The target was multiubiquitin from Alicyclobacillus, possibly a single domain of it.

Target sequence: MADHDQSHHDHDGNIFIDKKRYPIEKDAMTGSELKSLAGIPQDYELWLEVHSGEDDKIENTQSIELKSGMKFFSVPPVINPGSGR

Starting nanobody, numbered sequentially along the chain: EVQLVESGGGLVQAGGSLRLSCAASGFTFSENDMTWYRQAPGKEREWVAAISSGGTTYYADSVKGRFTISRDNSKNTVYLQMNSLKPEDTAVYYCNVDVQTDDGEIDDYWGQGTQVTVSS

Folding the sequences together gives this model.
């Protein structure tokens, strides 16, 4: 039964998506699930900030283990790359 | 005003130990998760360890089993006990917190860092 397989108390931190706090309630979530949690459209890019370097892009089907202090940000799709204005 | 001040760094031989401290002020320490990062020269800043407000701990694979993060809410301080140190652990270590400020946004704050140098 689930109470014999009770997971650890590792669900006690927070992640941050677009500068808003979200309690960790699962060991892992997909990019699609993270977007849904934060109200981000599915066609936006989602990125995990690794700081001072290239950030990790998170695909909709990619599962990522959640750890406290993870910082995600969204990027709208770009369709006019030469706009420059 | 949020302030984080790291201390406890230094020069240590491989296999040795150091304990880092981060003294925090300007926010409700007991309600916030705390994180350690590090940055070696010429490398990206790397997430190292975190501790939730409730005391749950998280570690990067590279330090698991050697480093222990802890907190003392009565002293507004987070610690990083670093054992079995390797030359690869040489870096500036930074304390980090993400807090909701008066304007309602979540902003991240960083200390000045403390240098850890592990010699062979």
């Amino acid at each position: 039964m689930a109470d014999h397989d009770q997971s650890h108390h590792d669900h006690d931190g927070n992640i941050f998506i677009d500068k808003k706090r979200y309690p960790i309630e699962k060991d892992a979530m997909t990019g699609s699930e993270l977007k849904s949690l934060a109200g981000i459209p599915q066609d936006y890019e989602l990125w995990l900030e690794v700081h001072s370097g290239e950030d990790d892009k998170i695909e909709n089907t990619q599962s990522i283990e959640l750890k406290s202090g993870m910082k995600f940000f969204s990027v709208p799709p770009v369709i006019n790359p030469g706009s420059g204005r | 005003e949020v302030q984080l001040v790291e201390s406890g760094g230094g020069l240590v031989q491989a296999g040795g130990s150091l304990r880092l401290s981060c003294a925090a002020s300007g926010f409700t320490f007991s309600e916030n998760d705390m994180t350690w990062y590090r940055q070696a020269p010429g490398k990206e800043r790397e997430w190292v360890a975190a501790i939730s407000s409730g005391g749950t701990t998280y570690y990067a694979d590279s330090v698991k089993g050697r480093f222990t993060i802890s907190r003392d809410n009565s002293k507004n301080t987070v610690y990083l006990q670093m054992n079995s140190l390797k030359p690869e652990d040489t870096a500036v270590y930074y304390c980090n917190v993400d807090v909701q400020t008066d304007d309602g946004e979540i902003d991240d704050y960083w200390g000045q860092g403390t240098q850890v140098t592990v010699s062979s």

All structures and binding effects described here were computed, and only experiment could confirm them.

Swapping in two mutations, aspartate 33 to glycine and valine 99 to glutamate, left the nanobody a far weaker predicted binder. No reliable complex emerged. Asp33, in CDR1, had hydrogen-bonded to the target's Asn14 and Ser68, whereas Val99, in CDR3, had no steady partner. Losing the aspartate's bonds was the likelier cause, though the two effects could not be separated.

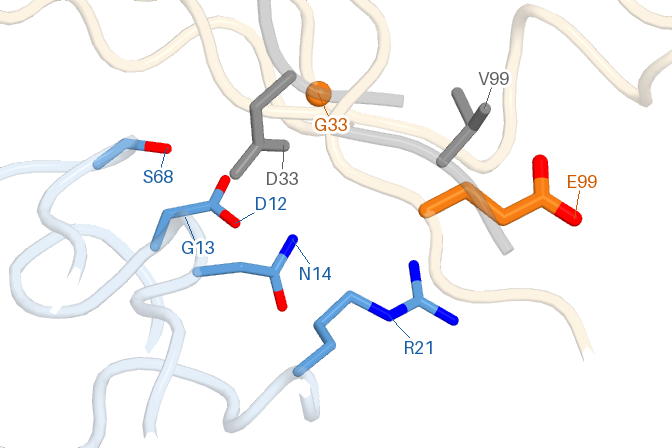
Aspartate 33 to glycine and valine 99 to glutamate near the target's Asn14, Arg21 and Ser68, with old side chains gray, new ones orange and target residues blue. The close-ups each come from a single predicted structure, whose polar contacts are dashed; the discussion ignores those that don't recur across predictions.

As for asparagine 96 to tyrosine, in CDR3, the mutant was predicted to bind worse. Asn96 had hydrogen-bonded to the target's Lys71, and tyrosine gave no dependable pose. The ring was probably too large for a site that suited a short amide.

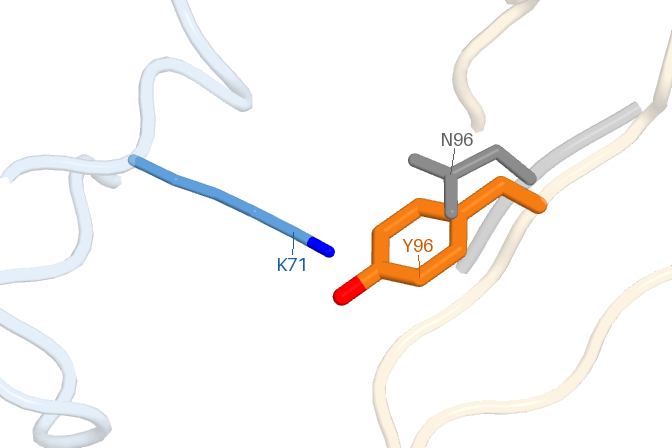
Asparagine 96 to tyrosine beside the target's Lys71.

The mutant combining threonine 56 to arginine with aspartate 108 to serine gained predicted affinity. In CDR2, Thr56 had hydrogen-bonded to the target's Asp12 and His9 backbone. Arginine lay against Asp12 and formed a salt bridge with it, a natural match for this acidic loop. In CDR3, Ser108 only grazed the target's Lys71, against which the aspartate had rested. The binder's Tyr37 gained a bond to the target's Gly69 backbone, while its Trp110 left the target's His51. This mutant became the parent sequence.

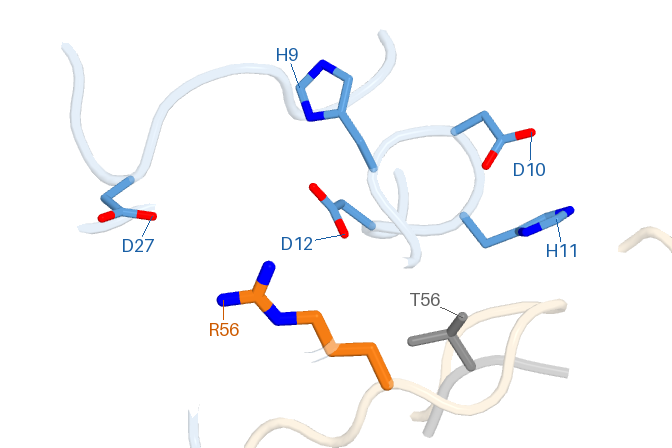
Threonine 56 to arginine near the target's His9, Asp12 and Asp27.

For asparagine 32 to tyrosine, serine 52 to glycine, glycine 54 to histidine and glutamine 100 to aspartate, the prediction was a gain in affinity. Tyr32 lay against the target's Arg21, where asparagine had made a hydrogen bond, and Asp100 turned a glancing contact with Arg21 into a salt bridge. Gly52 gave up serine's contact with the target's Asp12, but the previously unengaged position 54 now rested on it, and the binder's backbone at 53, 54 and 55 hydrogen-bonded to it. Removing the serine may have let CDR2 close around the carboxylate, even though this brought the binder's Asp33 near a like charge. No mutation could be credited alone, and all four entered the parent sequence.

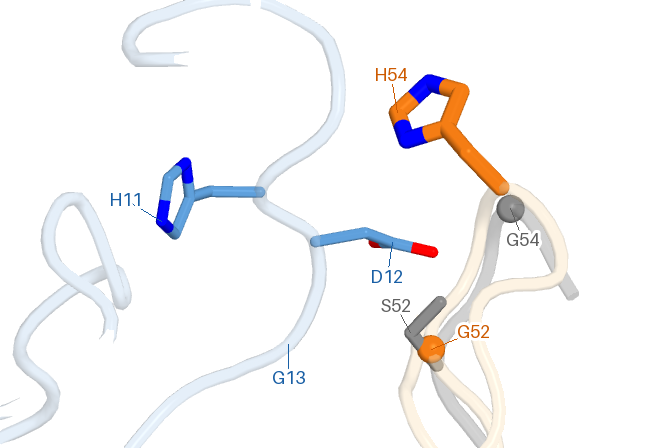
Serine 52 to glycine and glycine 54 to histidine by the target's His11, Asp12 and Gly13.

Carrying glycine 52 to serine and histidine 54 to tyrosine, the binder was expected to bind worse than the parent sequence. Ser52 recovered its hydrogen bond to the target's Asp12, and Tyr54 still lay against that residue, but the backbone bonds from binder positions 53 to 55 disappeared. A hydroxyl seemed a poor substitute for a cradle of backbone amides.

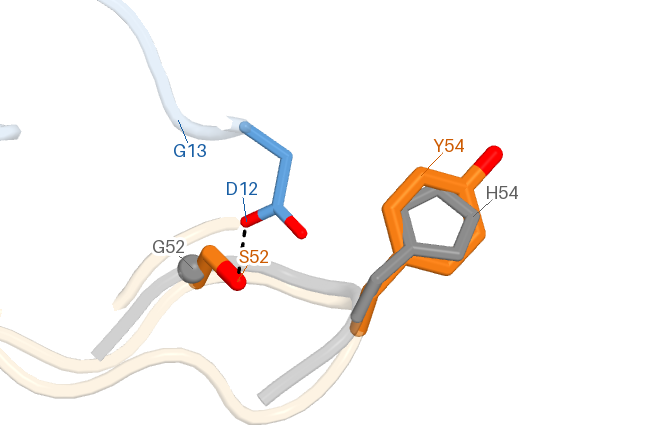
Histidine 54 to tyrosine and glycine 52 to serine beside the target's Asp12 and Gly13.

Four mutations were made together: alanine 50 to threonine, glycine 52 to leucine, arginine 56 to lysine and aspartate 98 to valine. The computed outcome was a steep decline, with no credible pose. In the parent sequence, Ala50 sat against the target's Ser68, Arg56 now formed its salt bridge with the target's Asp27, and Asp98 paired with the target's Lys71. Added bulk in CDR2 or the lost charge at 98 could each have been responsible.

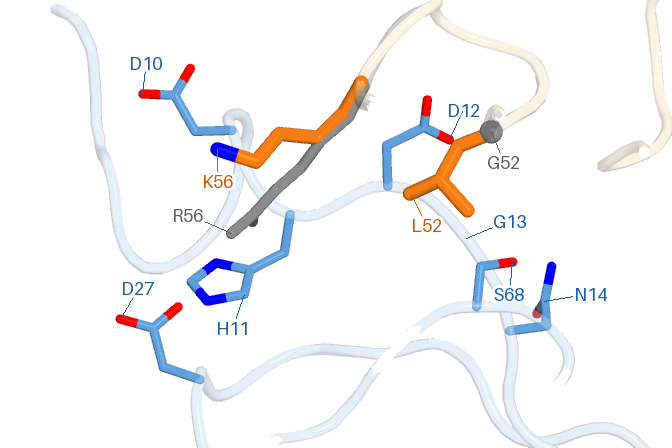
Arginine 56 to lysine and glycine 52 to leucine, overlaid on the parent's pose near the target's Asp12 and Asp27.

Introducing threonine 35 to asparagine and serine 53 to proline made a much weaker binder in the model. Position 35, in CDR1, only brushed the target's Ser68 and Gly69 with either side chain. Proline has no amide hydrogen, and position 53 lost its backbone bond to the target's Asp12. The framework's Tyr37 and Trp47 also lost bonds to the target's Lys71 and Ser68, respectively. A new bond from the binder's Ser108 to Lys71 evidently did not compensate.

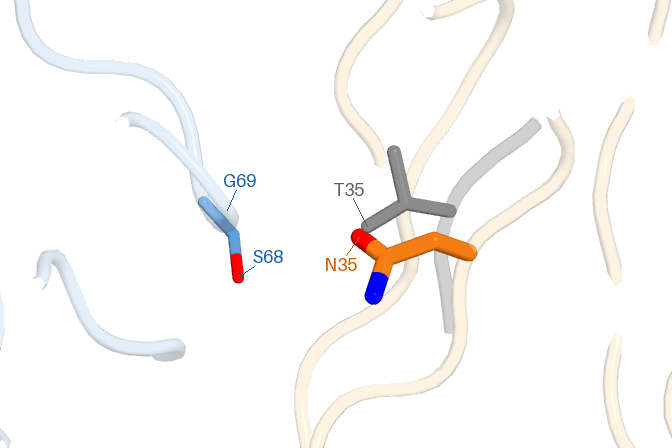
Threonine 35 to asparagine beside the target's Ser68 and Gly69.

With aspartate 33 to serine, serine 53 to glycine, tyrosine 58 to arginine and aspartate 98 to glutamate, predicted binding ended up far worse. The mutant could not be placed reliably. Tyr58, in CDR2, had bonded to the target's Asp12 backbone while resting on its Lys67 and Ser68, so arginine might have met repulsion from the lysine. The bonds of the binder's Asp33 and Asp98 were also at stake, leaving the cause unresolved.

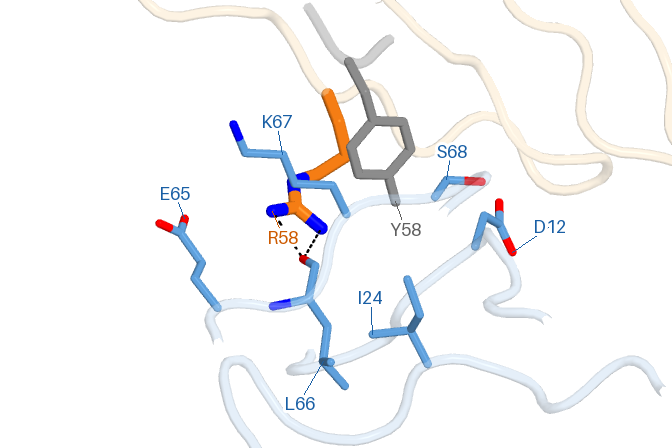
Tyrosine 58 to arginine near the target's Asp12, Lys67 and Ser68.

The mutant with glycine 52 to serine, histidine 54 to glycine, arginine 56 to threonine and aspartate 98 to histidine lost much of its predicted affinity. Ser52 and Thr56 hydrogen-bonded to the target's Asp12, but Gly54 scarcely reached it and the salt bridge to the target's Asp27 was gone. His98 preserved the contacts with the target's Phe16 and Arg21, but not the salt bridge to Lys71. The combined loss of charge pairing plausibly contributed.

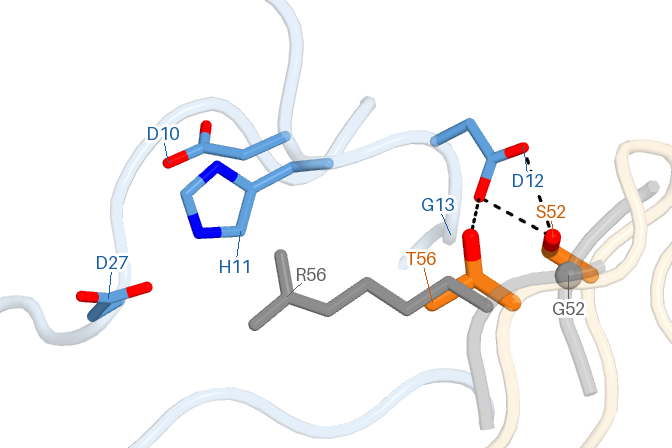
Arginine 56 to threonine and glycine 52 to serine near the target's Asp12 and Asp27.

The estimate for tyrosine 32 to valine, aspartate 33 to tyrosine, glycine 55 to serine and tyrosine 58 to phenylalanine was a large loss of affinity. No trustworthy pose was found. The mutations removed the ring that lay on the target's Arg21, the carboxylate that bonded to its Asn14 and Ser68, and the hydroxyl at binder position 58. They also altered a glycine in the turn around the target's Asp12. Any of these might have mattered.

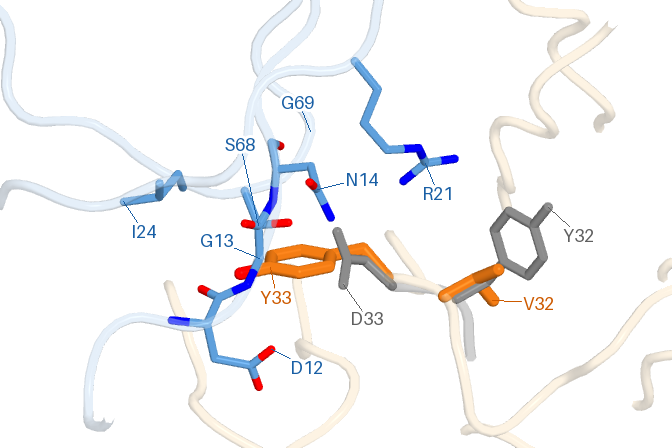
Aspartate 33 to tyrosine and tyrosine 32 to valine, overlaid on the parent's pose near the target's Asn14, Arg21 and Ser68.

Bearing tyrosine 58 to histidine alone, the binder was predicted to bind far worse than the parent sequence. Histidine still rested on the target's Lys67 and Ser68, but made no hydrogen bond to the Asp12 backbone. A ring was apparently insufficient, and tyrosine's value probably lay in reaching across to that second loop with its hydroxyl.

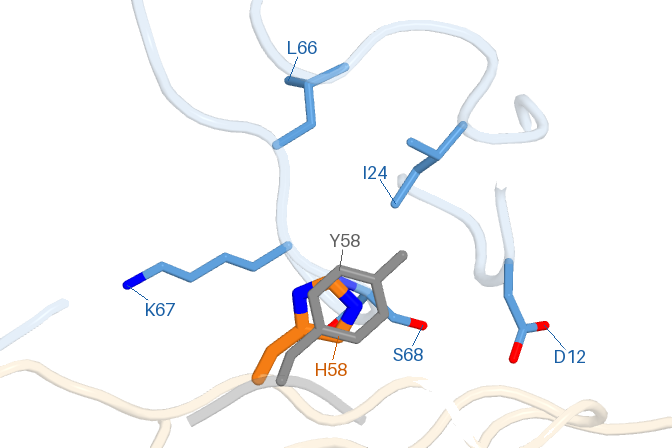
Tyrosine 58 to histidine among the target's Asp12, Lys67 and Ser68.

Two mutations were paired, tyrosine 59 to glutamine and aspartate 100 to arginine, and the modelled result was a sharp decline. Arg100 put a positive charge beside the target's Arg21 in place of a salt bridge, and the binder's Tyr32 and Asp98 lost their contacts with Arg21 too. In CDR2, Gln59 lost the backbone bond to the target's Lys67. Repulsion was the most obvious explanation, although it was not tested separately.

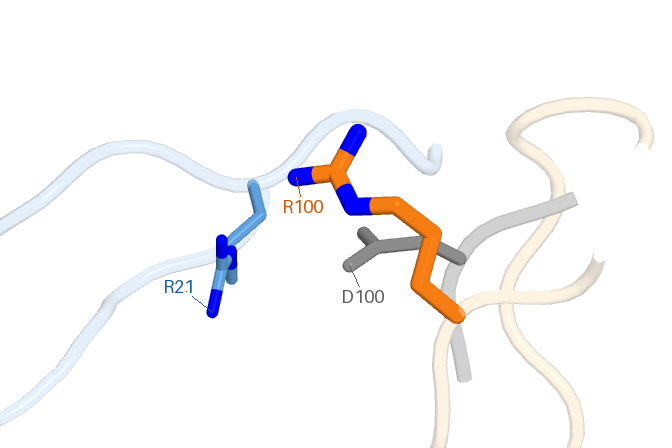
Aspartate 100 to arginine beside the target's Arg21.

Substituting at position 59 alone, tyrosine 59 to arginine, left a weaker predicted binder. The backbone bond to the target's Lys67 survived, while the binder's Arg56 lost a bond to the target's Asp10 backbone. These contacts explained little, though the tyrosine may have helped to support CDR2.

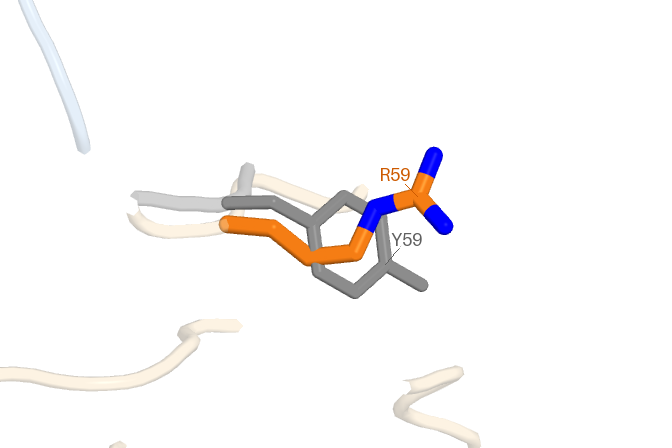
Tyrosine 59 to arginine, with no target residue near enough to be shown.

As for aspartate 33 to glycine, alanine 50 to leucine, arginine 56 to serine and valine 99 to alanine, computed binding was far worse. There was no convincing complex. Val99 had only skimmed the target's Arg21, so suspicion fell on the others: Gly33 could not supply aspartate's side-chain bonds, Ser56 could not form a salt bridge, and Leu50 may have crowded the target's Ser68.

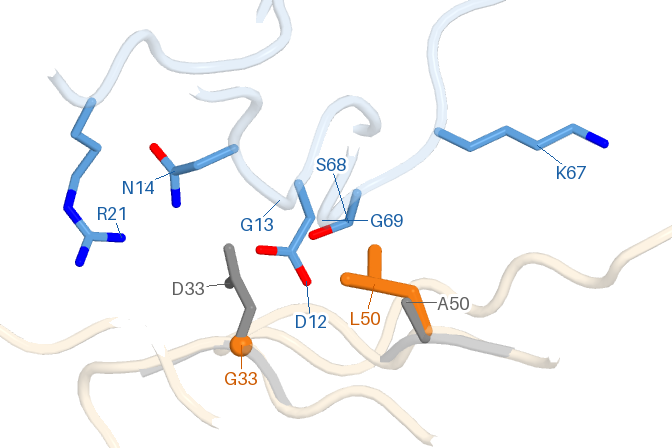
Aspartate 33 to glycine and alanine 50 to leucine, overlaid on the parent's pose near the target's Asn14 and Ser68.

The serine 108 to aspartate mutant, which restored the starting residue, lost predicted affinity. Aspartate turned a faint contact with the target's Lys71 into a salt bridge, but the binder's Tyr37 lost its hydrogen bond to that lysine. Lys71 already had partners in the binder's Asn96 and Asp98, and another carboxylate may have drawn it out of a better arrangement.

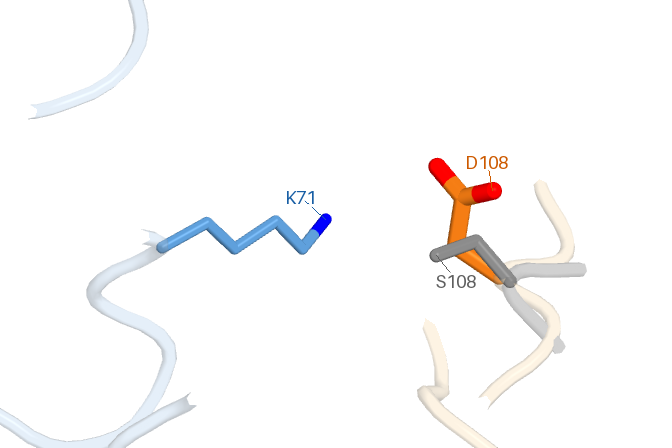
Serine 108 to aspartate beside the target's Lys71.

For aspartate 98 to asparagine, aspartate 100 to tyrosine, glycine 104 to serine and serine 108 to alanine, all in CDR3, the prediction was a large loss. No binding mode could be assigned with confidence. Positions 104 and 108 had made only marginal contacts, whereas the aspartates had formed salt bridges with the target's Lys71 and Arg21. Neutralizing both probably left this basic surface poorly matched.

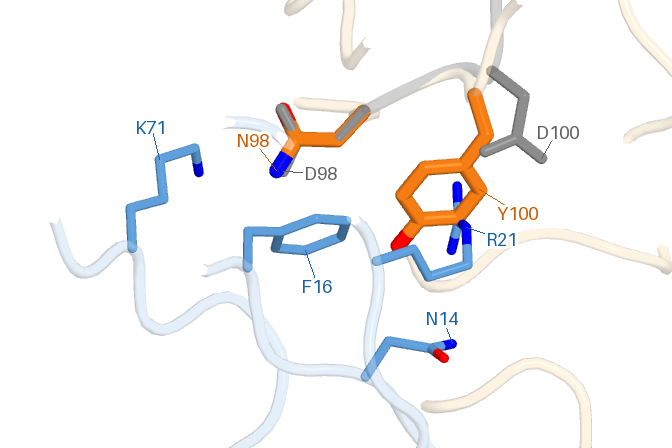
Aspartate 98 to asparagine and aspartate 100 to tyrosine, overlaid on the parent's pose near the target's Phe16, Arg21 and Lys71.

Carrying aspartate 33 to leucine, glycine 52 to alanine, arginine 56 to valine and aspartate 98 to glycine, the binder was expected to bind far worse than the parent sequence. Its placement was unreliable. The charged side chains that had engaged the target's Asn14, Asp27 and Lys71 were replaced by groups unable to hydrogen-bond, which presumably suited such a polar face badly.

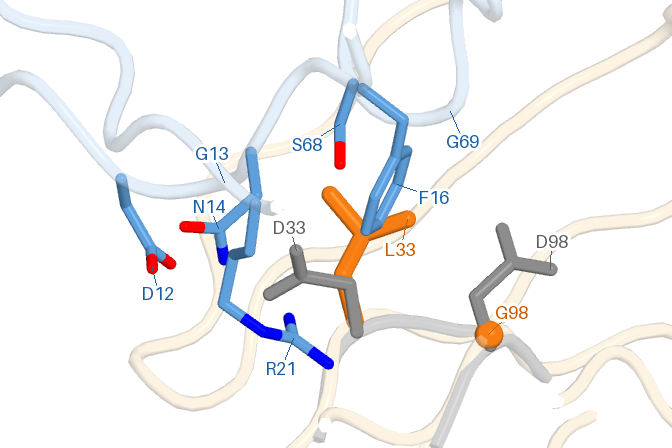
Aspartate 33 to leucine and aspartate 98 to glycine, overlaid on the parent's pose near the target's Asn14, Phe16 and Ser68.

A single mutation was made in CDR2, alanine 50 to tyrosine, and the computed outcome was a severe decline. Alanine's methyl group had fitted against the target's Ser68, and tyrosine yielded no dependable complex. There was probably no room for a ring, consistent with the losses in the mutants containing threonine or leucine here.

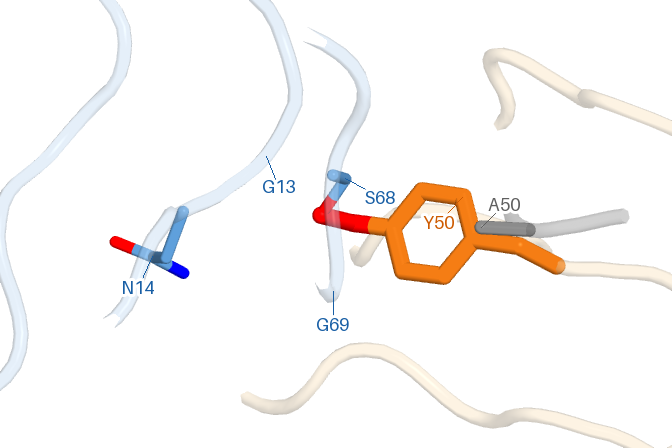
Alanine 50 to tyrosine near the target's Asn14, Ser68 and Gly69.

Swapping isoleucine 106 to valine, in CDR3, gave a stronger predicted binder. Valine kept the contacts with the target's Phe16 and Lys19, including the backbone-to-backbone bond with Lys19, and also lay against Arg21. Elsewhere, the binder's Tyr58 gained contact with the target's Ile24, and its Trp110 with the target's Lys71. The shorter side chain, still branched and suited to an extended backbone, may have allowed a closer fit. The mutation was retained.

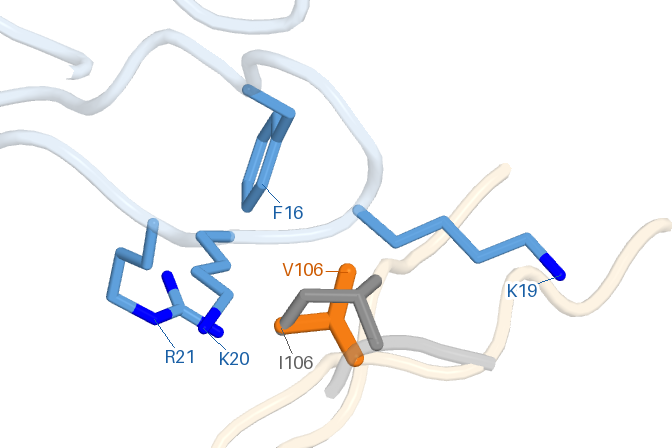
Isoleucine 106 to valine among the target's Phe16, Lys19 and Arg21.

That mutant was the best overall, with a confidently modelled interface and far better predicted binding than the starting nanobody. It had acquired Tyr32, Gly52, His54, Arg56, Asp100, Val106 and Ser108.

Final sequence: EVQLVESGGGLVQAGGSLRLSCAASGFTFSEYDMTWYRQAPGKEREWVAAIGSHGRTYYADSVKGRFTISRDNSKNTVYLQMNSLKPEDTAVYYCNVDVDTDDGEVDSYWGQGTQVTVSS

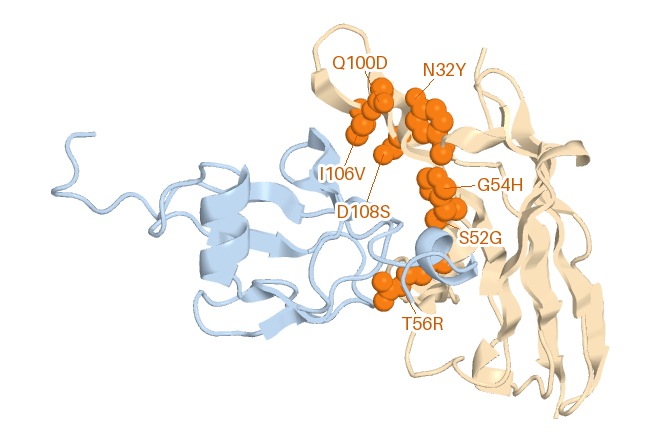
The final complex, with the target pale blue, the binder pale orange and side chains that differ from the start as orange spheres.

The predictions favored a binder that matched the target's acidic and basic regions separately. The target's Asp12 was best held by the CDR2 backbone, with glycine at binder position 52 and histidine at 54, while arginine at 56 reached the target's Asp27. The target's Lys71 and Arg21 were matched by aspartates at binder positions 98 and 100, supported by a short amide at 96 and tyrosine at 32. Between these regions, the favored binder kept Asp33 for the target's Asn14 and Ser68, although it was never mutated alone. Single mutations gave the clearest preferences: a small residue at 50, tyrosines at 58 and 59, asparagine at 96, serine over aspartate at 108, and valine at 106 against the target's Phe16.

The predictions argued against large rings at binder positions 50 and 96, and against a further carboxylate at 108 even when it made a salt bridge. Less directly, they disfavored proline in the CDR2 turn, positive charge facing the target's Arg21, and removal of the binder's Asp33 or Asp98.